# Replacements in an antibody Fv against a tail fiber assembly protein

The target is a tail fiber assembly protein from Enterobacterales, possibly a single domain of it. The site combines a helical face, a small patch of strand, and loops that mix charged and hydrophobic side chains.

Target sequence: MLTLKNINTYKPEYYDLMPPCLYLQTEDGKDWYYHRLKFQADTLKICYDSDNVIRMASYNAEYICPPSGCSVSEVAPDEVPVGFNDLGDWIFDGAGIVARVYTAEELIAQAEALRAKLLAQATTALAPLQDAIDLDLATDAERTSLDAWKTFRVLLNRLDISTAPDIEWPVKPGRALLDGKA

Starting Fv: VH: QVQLQQSGPRLVRPSQTLSLTCAISGDGIDDYMDYWSWIRQSPSRGLEWLGRTLVNSKFSDDYAVSVKSRITVNPDTSRNQFTLQLNSVTPEDTALYYCARQPSFLSPLRHALQYWGQGTLVTVSS VL: QSALTQPASVSGSPGQSITISCTGTSSDIGGNDYVSWYQQHPDKAPKVLLYEVSKRPSGVSSRFSGSKSGNTASLTISGLQAEDQADYHCSSFTSNGSFVFGGGTKLTVL

All structures and outcomes here come from computation, and none has been measured at the bench. Residues are numbered sequentially along each chain, without an antibody numbering scheme.

At the start, VH supplies most of the interface. CDR-H1 reaches the target's helical face and its Lys172 and Arg175, CDR-H2 lies along target Phe84 to Asp86, and CDR-H3 spans the helix and target Pro165 to Trp169. Each step is compared with the parent sequence, the best design up to that point.

## Step 1: VH F59W

With F59W, the binder is expected to bind about as tightly. In CDR-H2, VH Phe59 rests against target Ala57, Phe84, Asn85 and Asp86. Tryptophan keeps the loop contacts and hydrogen-bonds to Asp86 but leaves Ala57, so gain and loss may cancel. The parent sequence is unchanged.

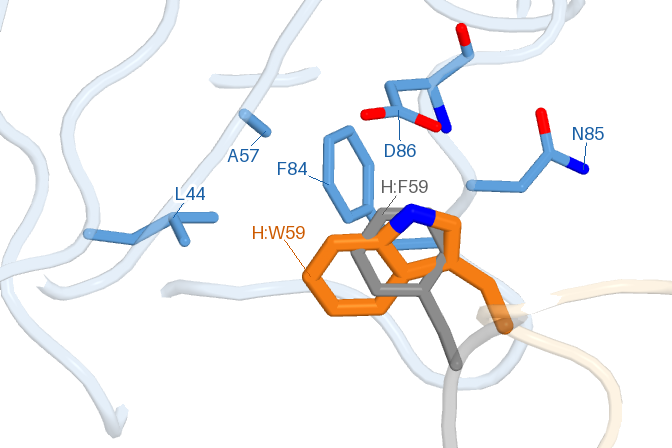
VH F59W beside target Ala57, Phe84 and Asp86, with the old side chain gray, the new one orange and target residues blue. The close-ups each come from a single predicted structure, whose polar contacts are dashed; the text goes by what most predictions agree on, which may be fewer bonds.

## Step 2: VH Y35F + F59L + L106G

Y35F + F59L + L106G: a worse binder in the prediction. In the parent sequence, VH Tyr35 grazes target Gly83 and Asn85, VH Phe59 covers the patch around target Phe84, and VH Leu106 nestles among target Gln110, Ala111, Leu114, Pro165 and Trp169. The variant has no reliable placement and is dropped. Losing the leucine side chain is a plausible cost, but that replacement is not isolated.

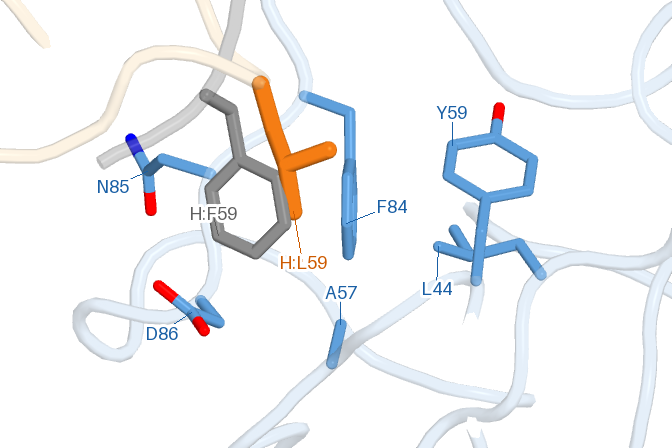
VH F59L with target Leu44, Ala57, Tyr59 and Phe84.

## Step 3: VH P108R

Predicted consequence of P108R: weakened binding. VH Pro108, in CDR-H3, lies against target Asp166, Ile167 and Glu168. Arginine might seem suited to these acidic neighbors, but the modelled complex is too uncertain for contacts to explain the result. Proline stays.

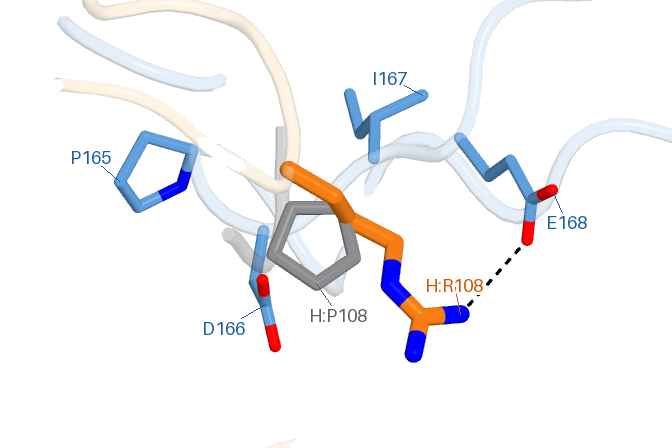
VH P108R beside target Pro165 to Glu168.

## Step 4: VH F105R

After F105R, the computed affinity for the target is higher. VH Phe105, in CDR-H3, leans on target Leu107 and Gln110. Arginine instead forms a salt bridge with target Asp89 and a hydrogen bond to Gln110, suggesting that a long, positive side chain makes better use of this partly polar surface. F105R enters the parent sequence.

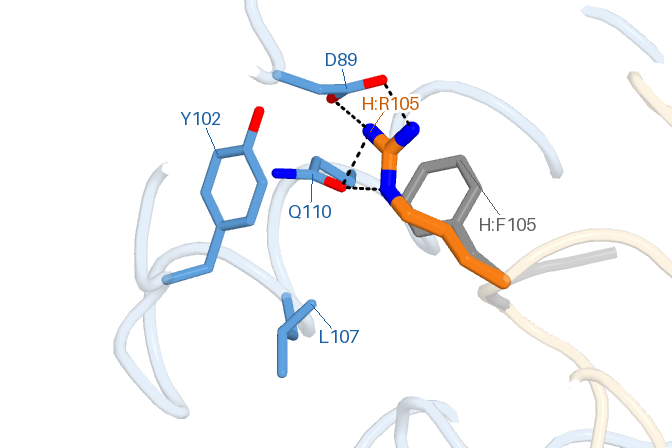
VH F105R among target Asp89, Tyr102, Leu107 and Gln110.

## Step 5: VH F59L

With F59L, binding is expected to stay about as tight. VH Phe59 now contacts target Leu44, Ala57, Tyr59, Phe84 and Asp86, whereas the smaller leucine only brushes Phe84 and Asn85. Elsewhere, VH Gln3 and Ser25 pick up target Leu177 and Leu178, which may compensate. The replacement is not kept.

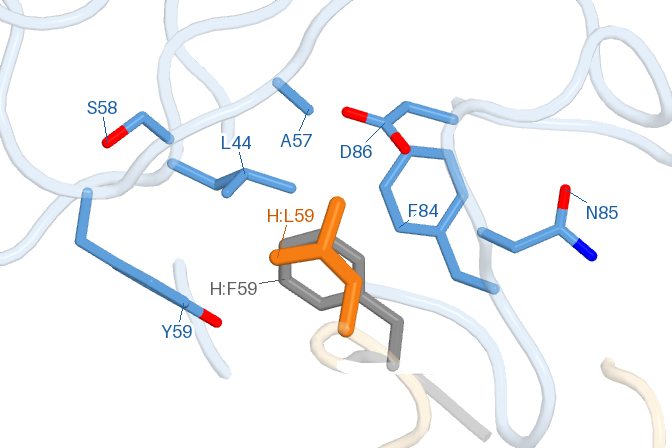
VH F59L with target Leu44, Ala57, Tyr59 and Phe84 to Asp86.

## Step 6: VH L106Y + VH P108K + VL V35I

L106Y + P108K + V35I: a poorer predicted binder. VH Tyr106 keeps leucine's contacts with target Gln110 and Trp169 but trades target Pro165 for Leu114. VH Lys108 adds a main-chain hydrogen bond with target Ile167, while VH Ser107 loses its own with target Pro165. VL residue 35 has no stable contact in either form. The bulkier tyrosine may shift CDR-H3 enough to outweigh contacts gained elsewhere, though the VL replacement could also contribute. The set is discarded.

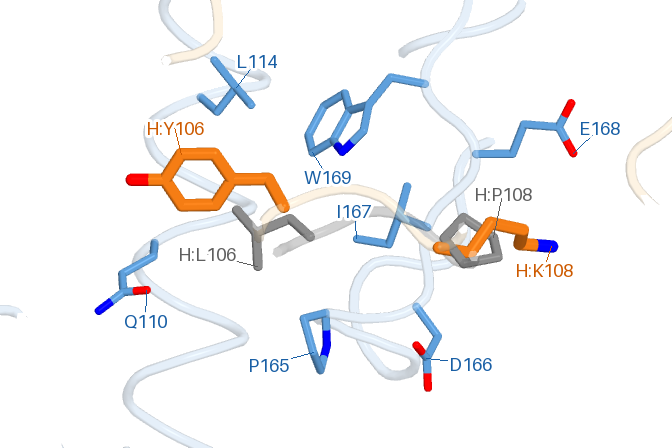
VH L106Y + P108K near target Gln110, Leu114 and Pro165 to Trp169.

## Step 7: VH L106E + R110Y

Modelled consequence of L106E + R110Y: greatly weakened binding. In the parent sequence, VH Leu106 touches target Gln110, Pro165 and Trp169, and VH Arg110 pairs with target Asp166. The variant cannot be placed with confidence. Putting a negative charge in a largely nonpolar niche and removing a salt bridge could each be costly. Neither replacement is retained.

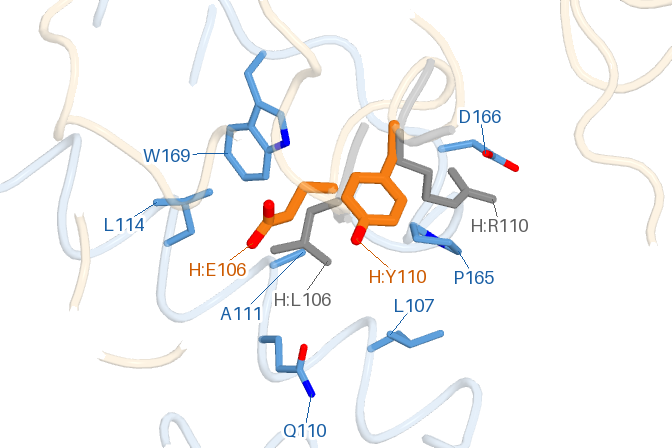
VH L106E + R110Y, overlaid on the earlier design's pose, with target Gln110, Pro165, Asp166 and Trp169.

## Step 8: VH P108K

After P108K alone, the predicted affinity is higher. Lysine keeps proline's contacts with target Asp166 and Glu168, adding a salt bridge to Glu168 and a main-chain hydrogen bond with target Ile167. VH Val2, VH Asp27 and VL Ser58 also engage target Val171, Lys172 and Glu168, respectively, although VH Leu106 loses its packing against target Trp169.

P108K is carried forward, and the decline in step 6 probably involves its companions there. Charge alone cannot explain the gain, since arginine fares worse in step 3; side-chain shape or the different parent sequence may matter.

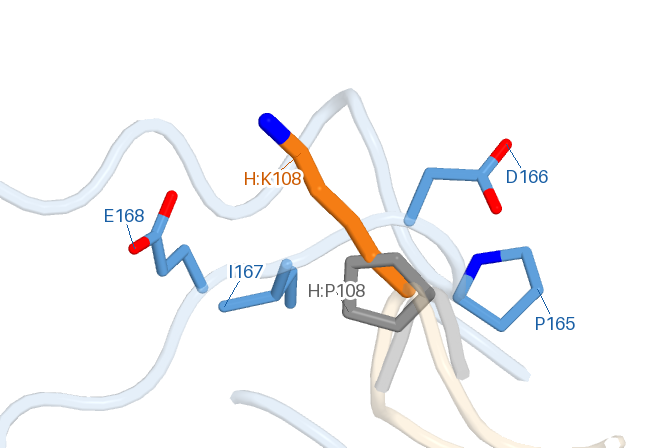
VH P108K beside target Asp166, Ile167 and Glu168.

## Step 9: VH L106T + S107G + R110G

With L106T + S107G + R110G, the binder is expected to bind far less tightly. In the parent sequence, the backbones of VH Leu106 and Ser107 bond to target Trp169 and Pro165, and VH Arg110 holds target Asp166. No dependable pose emerges for the variant. The glycines may loosen CDR-H3, on top of the lost charge and hydrophobic bulk. The parent sequence stands.

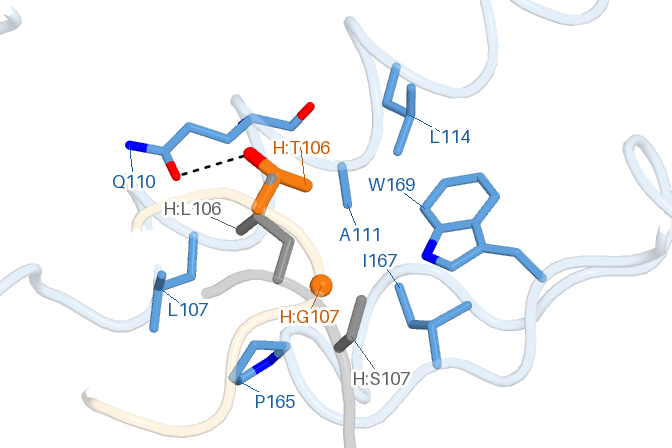
VH L106T + S107G with target Gln110, Leu114, Pro165 and Trp169.

## Step 10: VH L54F

L54F: essentially no change in predicted binding. VH Leu54, in CDR-H2, makes no lasting contact, while phenylalanine reaches target Leu87. This hydrophobic contact appears insufficient by itself, and the replacement is not adopted.

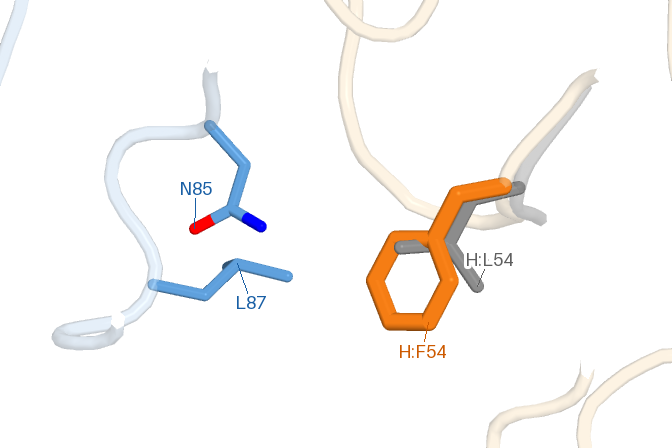
VH L54F near target Asn85 and Leu87.

## Step 11: VH F59Y + S107W

Computed consequence of F59Y + S107W: weakened binding. VH Tyr59 hydrogen-bonds to the backbone of target Ala57 but gives up phenylalanine's contacts with target Leu44, Asn85 and Asp86. VH Trp107 keeps the main-chain bond to target Pro165 and adds packing against target Trp169, while VH Asp27 loses its bond to target Lys172. Accommodating either larger side chain may cost more than it returns. Both are set aside.

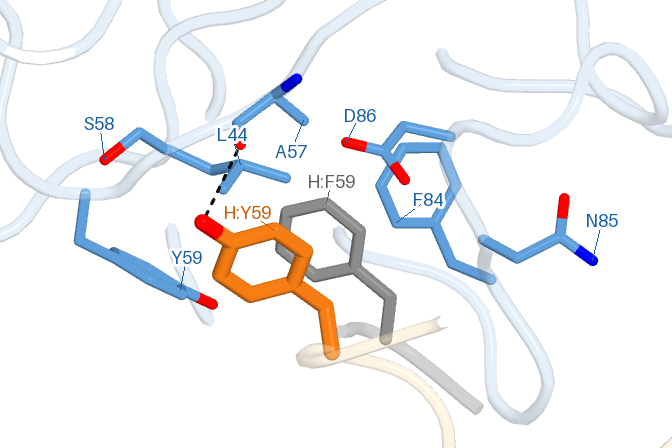
VH F59Y with target Leu44, Ala57 to Tyr59, and Phe84 to Asp86.

## Step 12: VH R105W

After R105W, the modelled affinity is much lower. VH Arg105 pairs with target Asp89, lies against target Tyr102 and hydrogen-bonds to target Gln110. The variant's pose is uncertain, but tryptophan cannot supply the salt bridge. Together with step 4, this suggests that charge serves better here than aromatic bulk. Arginine stays.

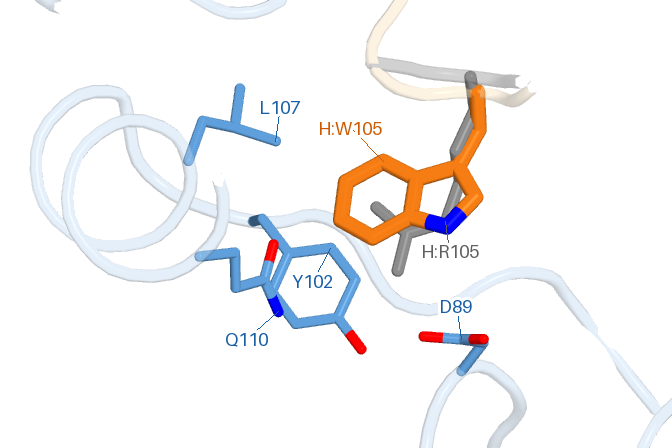
VH R105W among target Asp89, Tyr102, Leu107 and Gln110.

## Step 13: VH L54F + F59L

With L54F + F59L, the binder is expected to bind more tightly. VH Phe54 again reaches target Leu87, and VH Leu59 holds target Ala57, Tyr59, Phe84 and Asp86 while releasing Leu44 and Asn85. VH Ser57 settles against target Asn85 and Leu87, and VH Ser60 takes over from VH Asp62 in bonding to the backbone of target Gly83.

Each replacement is about neutral alone, although F59L is tested on an earlier parent sequence. Together they may let CDR-H2 seat more closely. Both are carried forward.

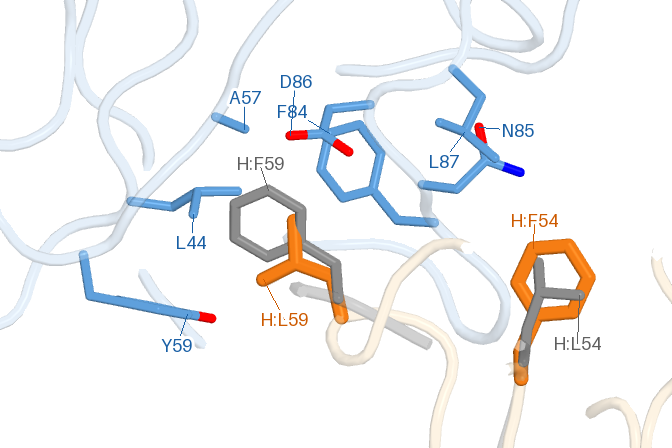
VH L54F + F59L with target Ala57, Tyr59, Phe84 and Leu87.

## Step 14: VH Y32F + N56K + S107R

Y32F + N56K + S107R: a better predicted binder. VH Phe32 stays against target Leu114 and Trp169, without tyrosine's contact with target Leu118 or its hydrogen bond to target Pro170. VH Lys56 lies against target Leu87, which asparagine only skims, though it approaches the like-charged target Lys117. VH Arg107 preserves the main-chain bond with target Pro165, and VH Leu106 regains target Ala111.

Closer packing and added positive charge near acidic loops may help, but the contacts do not single out a cause. All three join the parent sequence.

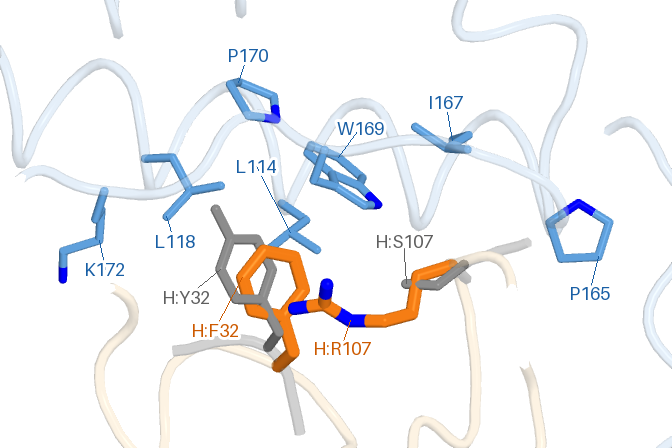
VH Y32F + S107R with target Leu114, Leu118, Pro165, Trp169 and Pro170.

## Step 15: VH Y35T

Predicted consequence of Y35T: sharply weakened binding. VH Tyr35 only grazes target Gly83 and threonine makes no consistent contact, so direct interactions explain little. Despite gains elsewhere, VH Ser57 and Arg107 lose hydrogen bonds to target Asp86 and Pro165, and VH Leu106 leaves target Ala111. The aromatic ring may therefore brace neighboring binding loops. Tyrosine is retained.

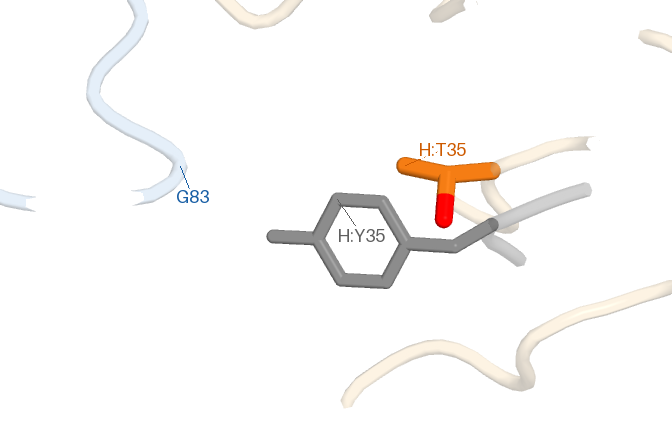
VH Y35T beside target Gly83.

## The resulting design and the target's preferences

The best design comes from step 14 and carries VH Y32F + L54F + N56K + F59L + F105R + S107R + P108K, with VL unchanged. It is predicted to bind far better than the start, with a confidently modelled interface.

Final Fv: VH: QVQLQQSGPRLVRPSQTLSLTCAISGDGIDDFMDYWSWIRQSPSRGLEWLGRTFVKSKLSDDYAVSVKSRITVNPDTSRNQFTLQLNSVTPEDTALYYCARQPSRLRKLRHALQYWGQGTLVTVSS VL: QSALTQPASVSGSPGQSITISCTGTSSDIGGNDYVSWYQQHPDKAPKVLLYEVSKRPSGVSSRFSGSKSGNTASLTISGLQAEDQADYHCSSFTSNGSFVFGGGTKLTVL

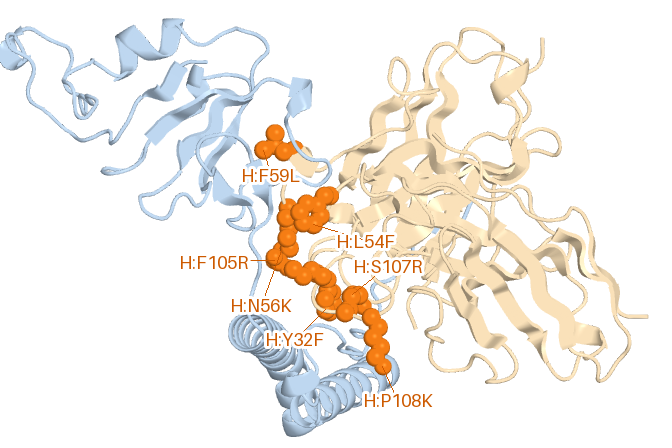
The whole final complex, with the target pale blue, the binder pale orange and side chains that differ from the start as orange spheres.

The predictions favor a positively charged CDR-H3 around an aliphatic anchor. VH Arg105 pairs with target Asp89, and VH Arg110 with target Asp166. VH Lys108 lies on the same acidic loop as Arg110, although its salt bridge is absent from the final model. VH Leu106 fits between that loop and the helix, while VH position 107 binds through its backbone.

In the other VH loops, they favor hydrophobic packing: Phe54 together with Leu59 over the target's Phe84 to Leu87 region, and an aromatic ring at VH position 32 against target Leu114 and Trp169. VH Tyr35 is best kept despite its slight contact.

They disfavor aromatic residues at VH position 105, threonine at 35 and, in the starting background, arginine at 108. Every combination replacing VH Leu106 or Arg110 is also predicted to bind worse, as is VH F59Y + S107W, though the individual contributions remain unresolved.